# Fitting a nanobody to a staphylococcal DUF2922 protein

The site on this Staphylococcus DUF2922 domain-containing protein mixes two kinds of chemistry. Aliphatic side chains from a strand, a helix and a loop form a greasy surface, with glutamate, glutamine and lysine among them. A binder has to cover the hydrocarbon while leaving those polar groups with suitable partners or access to water.

The target sequence: MKTTLDLVFKNQLDKPVKLQIPENDSSITEQIAKECMKQLLKLDILKSTEGPINKIYAAYIVTKNTQILFENK

The starting binder, a 122-residue nanobody: QVQLVESGGGLVQAGGSLRLSCAASGSTSNIIAVGWYRQAPGKQRELVAVIVLSAVELYADSVEGRSTISSDNAKNTVYLQLSSLKPEDTAVYYCNARVLLGPNSSDSVEYWGQGTQVTVSS

Residues are numbered sequentially along each chain, without an antibody numbering scheme. All structures and binding outcomes here come from computation, and none has been measured.

At the start, the binder's CDR2 loop lies against the target's L19, I21, I45 and L46, while CDR1 and CDR3 meet the helix around E35 and Q39. Framework residues D61 and E64 form salt bridges with the target's K47. Each variant is built on, and compared with, the best design so far, called the parent sequence.

1. L58Y, in CDR2, makes predicted binding much weaker. In the parent sequence, the binder's L58 rests against the target's I45 and L46. With tyrosine there is no reliably modelled complex, so its contacts are unknown. A plausible reading is that this hydrophobic loop accommodates a branched leucine but not a longer, rigid ring tipped with a hydroxyl. The leucine stays.

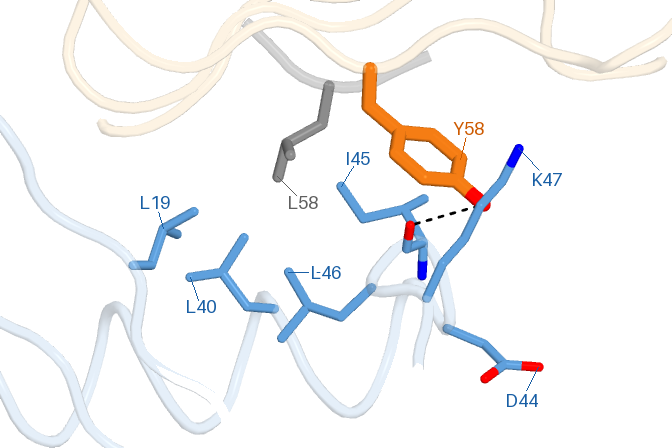
L58Y beside the target's I45 and L46, with the old side chain in gray, the new one in orange and target residues in blue. Each close-up shows one of several predicted models, with close polar atoms joined by dashes; the text counts only contacts that most of the models share.

2. The variant combining L58Y with S105T in CDR3 is predicted to bind far worse. The original S105 only grazes the target's Q31, and again no dependable pose emerges. Since L58Y is enough to cause such a drop alone, this says little about threonine at 105. Neither substitution is kept.

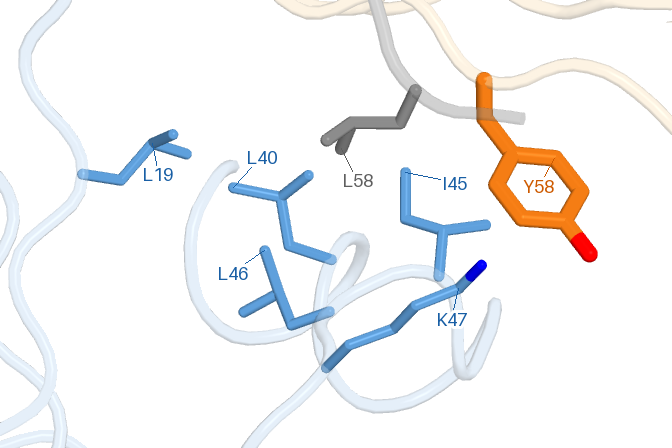
L58Y with the target's L19, L40, I45, L46 and K47.

3. With I32L in CDR1 and D107S in CDR3, predicted binding is stronger. The binder's D107 holds a negative charge close to the target's E35, whereas serine is neutral and only brushes it. Leucine at 32 keeps the isoleucine's contact with E35 but loses the one with C36. Elsewhere, the binder's R98 gains packing against L43, and its S108 gains a hydrogen bond to Q39. Relief of charge repulsion is a likely explanation, though the two substitutions are not tested separately. Both enter the parent sequence.

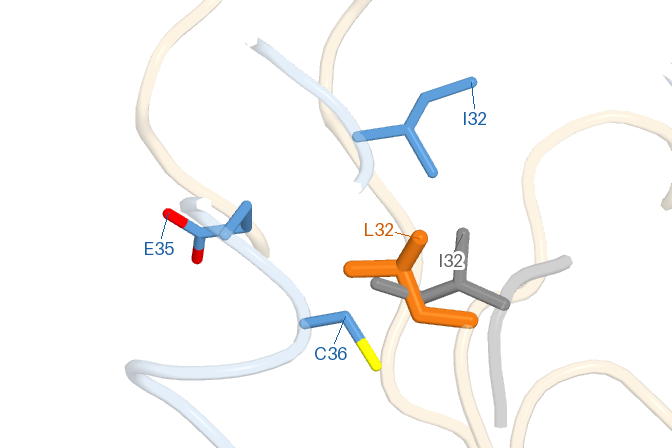
I32L next to the target's I32, E35 and C36.

4. V50I, in CDR2, leaves predicted binding about the same. Valine here touches the target's L43 and I45, and isoleucine only I45. The extra carbon keeps the position hydrophobic but finds no new partner, and the parent sequence retains valine.

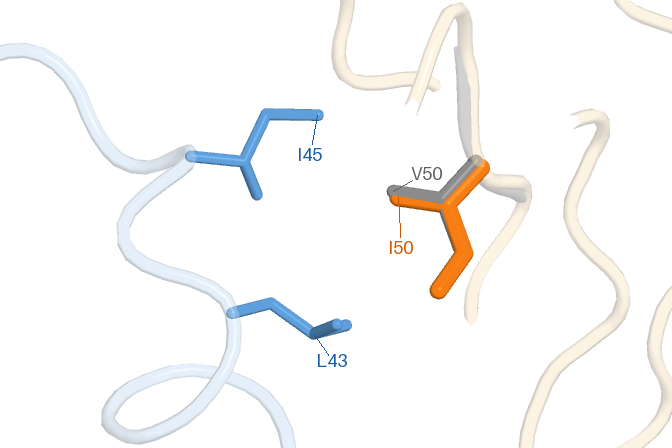
V50I near the target's L43 and I45.

5. V56A in CDR2 and N104Y in CDR3 together give a variant that is predicted to bind better. Alanine at 56 still packs against the target's L19 and I21, as valine does. Where N104 makes only glancing contact with Q31, Y104 has a backbone hydrogen bond to it, and the binder's L53 gains another to the target's N24. A smaller side chain may let CDR2 settle closer to the strand, but the gain cannot be assigned to either substitution. Both are carried forward.

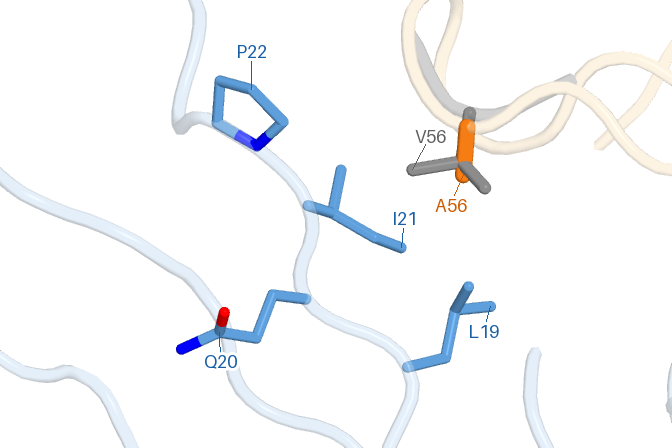
V56A against the target's L19, Q20, I21 and P22.

6. After Y59F, in CDR2, predicted binding is essentially unchanged. Either residue makes a backbone hydrogen bond to the target's K47, which suggests that the tyrosine hydroxyl is dispensable. The bond between the binder's Y104 and the target's Q31 disappears at no evident cost, so it is probably not crucial. Y59 remains.

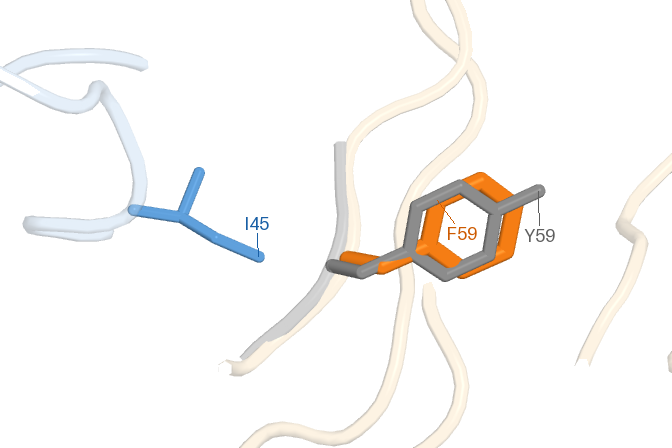
Y59F and the target's I45.

7. L53V and A56V, both in CDR2, make predicted binding much weaker. The binder's L53 reaches the target's I21 and C36 and has a backbone hydrogen bond to N24, but the shorter valine keeps only I21. Valine at 56 still meets L19 and I21. The binder's L58 loses a contact with L19, while its L32 picks up Q39. Earlier parent sequences tolerate V56, which casts suspicion on the lost reach at 53, although reversing V56A may contribute too. Both substitutions are dropped.

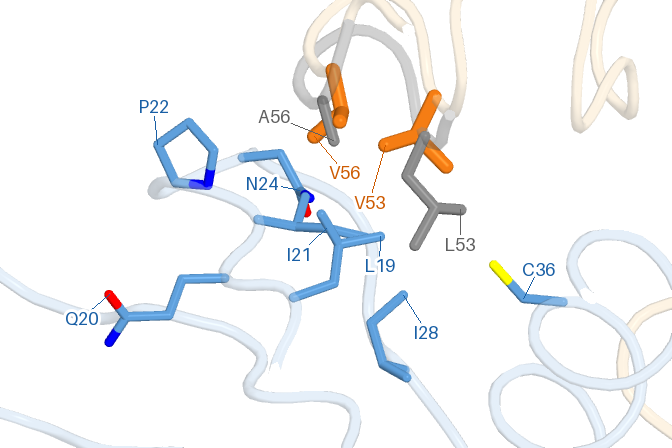
L53V and A56V among target residues including L19, I21, N24 and C36.

8. S107T, in CDR3, has little effect on predicted binding. Serine's light touch on the target's E35 gives way to no consistent contact for threonine. The backbone hydrogen bond from the binder's L53 to the target's N24 also goes, suggesting that its loss alone does not explain variant 7. Serine is retained.

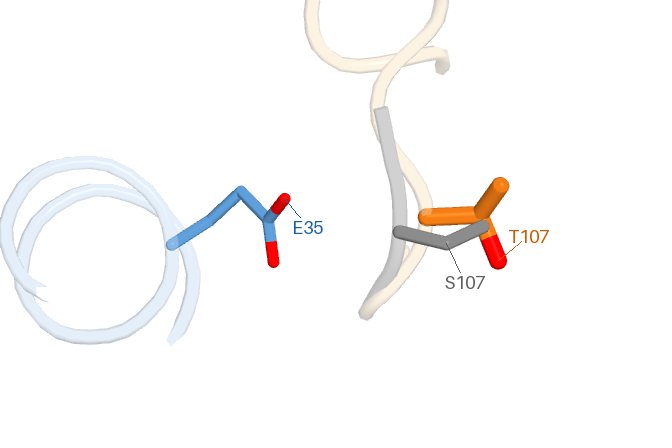
S107T beside the target's E35.

9. Pairing L58Y with S106W in CDR3 yields a variant predicted to bind far worse. In this parent sequence, L58 packs against the target's L19, I45 and L46, while S106 skims E35 and K38. The variant cannot be placed on the target with confidence. The result matches the earlier L58Y variants, so the tryptophan cannot be judged separately, and neither substitution is adopted.

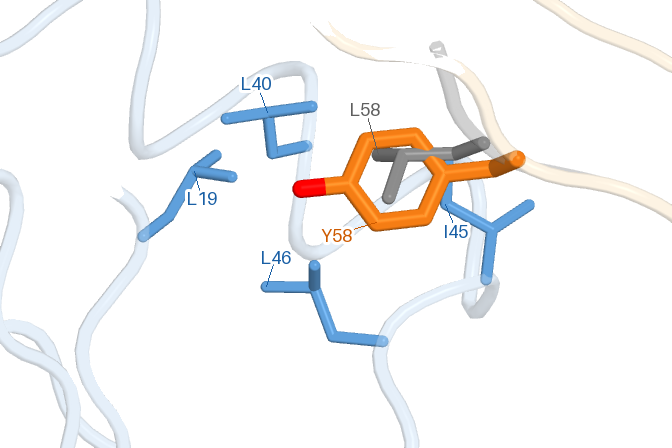
L58Y surrounded by the target's L19, L40, I45 and L46.

10. With S106N, the binder is predicted to bind about as well as before. Asparagine adds a faint contact with the target's Q31 to serine's equally faint ones with E35 and K38. Its amide could form hydrogen bonds but finds no steady partner, consistent with a position at the rim of the interface. The parent sequence stands.

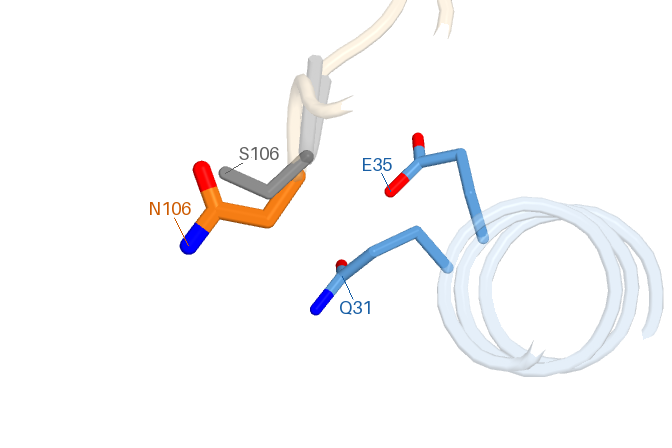
S106N near the target's Q31 and E35.

11. S107N makes no appreciable difference to predicted binding. Like serine, asparagine only brushes the target's E35. It resembles the original aspartate in size but has no charge, which fits the idea that neutrality matters more here than shape. S107 stays.

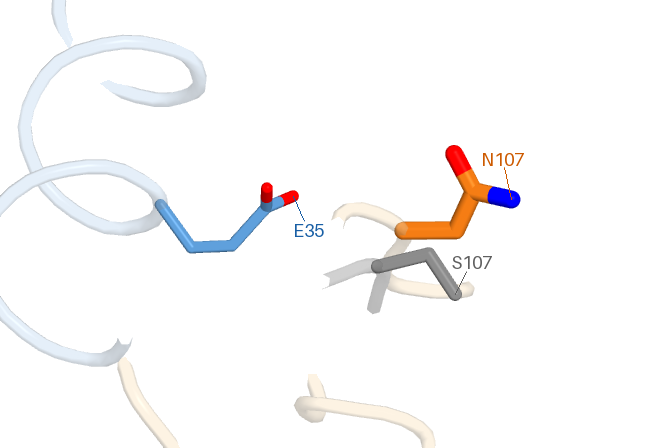
S107N alongside the target's E35.

12. With A33I, in CDR1, predicted binding is stronger. Alanine has no lasting contact with the target, whereas isoleucine packs against C36, Q39, L40 and L43, apparently filling vacant space along the helix. The binder's V52 also gains contact with I21. Its V50 loses L43, and the backbone hydrogen bonds to the target's N24 and Q31 disappear, but the new hydrophobic packing seems to outweigh these losses. This single substitution joins the parent sequence.

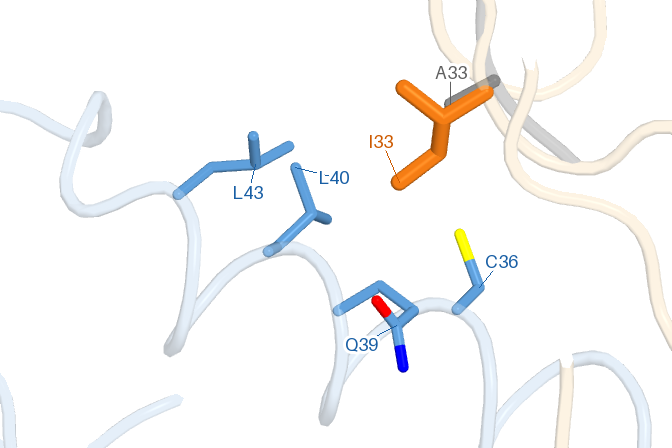
A33I facing the target's C36, Q39, L40 and L43.

13. A55G in CDR2, together with S107T, leaves predicted binding roughly level. The binder's A55 rests on the target's P22, while glycine, lacking the methyl group, only grazes I21 and P22. Threonine at 107 stays in marginal contact with E35. The methyl at 55 appears to contribute little, and the parent sequence is unchanged.

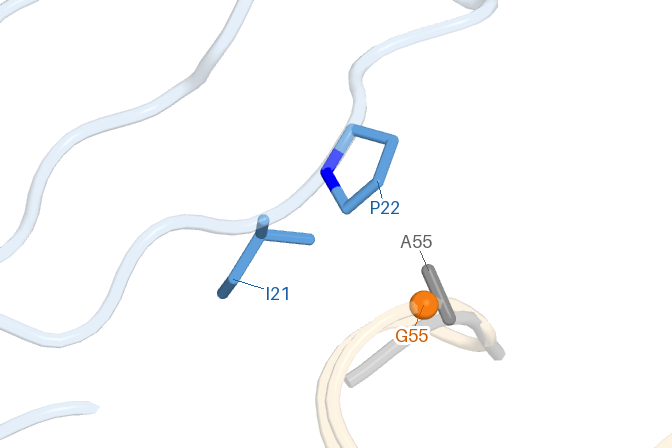
A55G next to the target's I21 and P22.

14. The variant carrying N30Y in CDR1 and S107T is predicted to bind much like its parent. N30 has no regular target partner, and tyrosine only just reaches the target's I32. Position 107 still brushes E35. The binder's Y104 gains packing on T29, while its S108 loses a backbone hydrogen bond to E35. The new ring probably buries too little surface to matter, and neither substitution is kept.

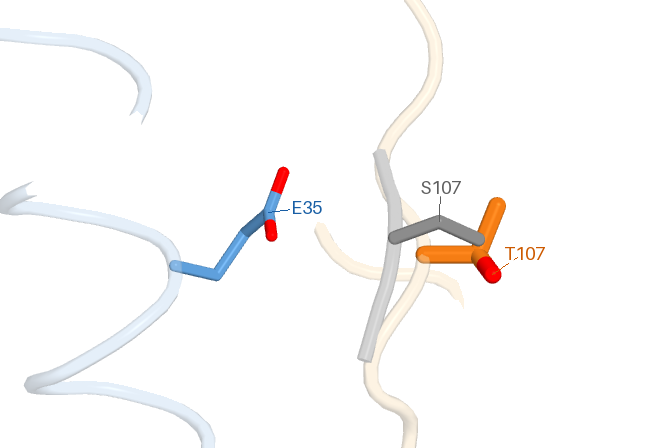
S107T and the target's E35.

15. For I33L in CDR1 with L100A in CDR3, predicted binding holds about steady. Leucine at 33 keeps the target's Q39 and L40 but gives up C36 and L43. Shortening residue 100 trades packing on E35 for a slight touch on the target's I32. Around them, the binder's L32, V50 and V52 gain contacts with the target's I32, L43 and L19, respectively, while R98 loses L43 and S108 loses its hydrogen bond to Q39. This repacking may offset the losses. The parent sequence keeps I33 and L100.

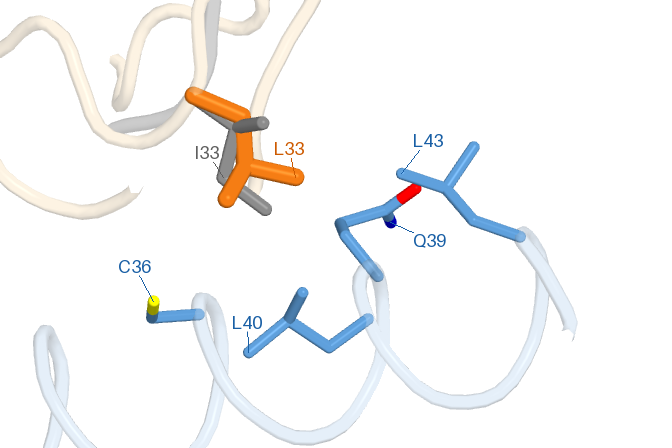
I33L with the target's C36, Q39, L40 and L43.

16. When Y59G in CDR2 accompanies R98P in CDR3, predicted binding is weaker. Glycine at 59 loses the backbone hydrogen bond to the target's K47 and only skims it and I45. Proline at 98 still packs on Q39 but lacks arginine's hydrogen bond to it and its contact with L43. The binder's S108 also loses its backbone bond to E35. Glycine loosens a backbone and proline constrains it, so either could disturb the fit. Both are discarded.

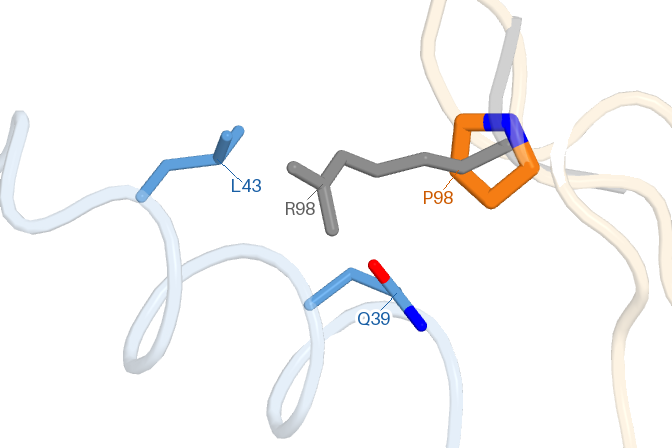
R98P near the target's Q39 and L43.

17. S107T, alone on the current parent sequence, again leaves predicted binding about where it is. Threonine and serine both make only passing contact with the target's E35, so the added methyl seems to have nothing useful to pack against. Serine remains.

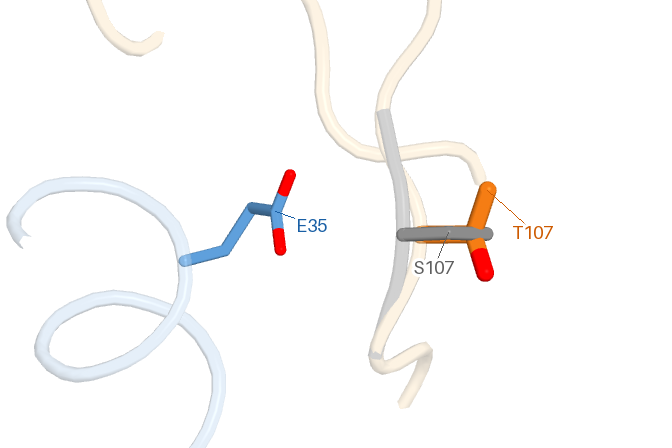
S107T at the target's E35.

The best design overall is variant 12, which carries I32L, A33I, V56A, N104Y and D107S. It is predicted to bind far better than the starting nanobody, and its interface is modelled with confidence.

The final sequence: QVQLVESGGGLVQAGGSLRLSCAASGSTSNILIVGWYRQAPGKQRELVAVIVLSAAELYADSVEGRSTISSDNAKNTVYLQLSSLKPEDTAVYYCNARVLLGPYSSSSVEYWGQGTQVTVSS

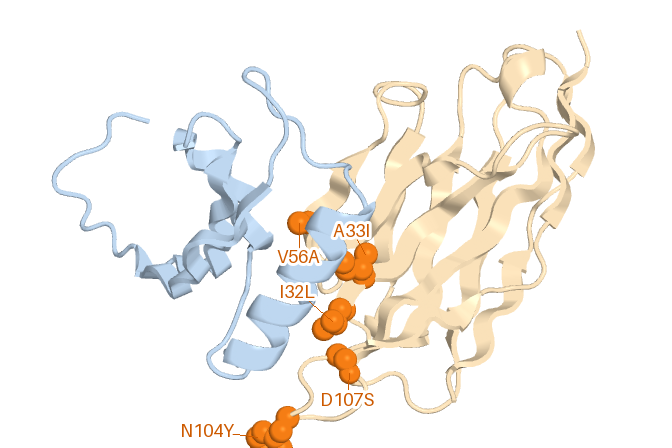
The whole final complex, with the target in pale blue, the binder in pale orange and side chains that differ from the start as orange spheres.

The predictions favor a binder that covers this target's hydrophobic surface with well-fitted aliphatic side chains. The clearest gain comes from isoleucine at binder position 33, against the target's C36, Q39, L40 and L43, though leucine is tolerated there alongside L100A. In CDR2, the favored arrangement has leucine at 58 against L19, I45 and L46, leucine at 53 spanning I21 and C36, and alanine at 56 on the strand. The binder's L47, V50 and V52 complete the patch.

Around it, the favored design meets the target's polar groups with hydrogen bonds and opposite charge. The binder's R98 bonds to Q39, and its S108 to E35 and Q39. An aromatic residue at 59 keeps a backbone bond to K47, which also pairs with the binder's D61 and E64, although those acids are never varied. Near the target's E35, neutral serine, threonine and asparagine serve about equally at 107.

Above all, the predictions argue against tyrosine at 58. They also disfavor valines at 53 and 56 together, glycine at 59 combined with proline at 98, and probably a negative charge at 107.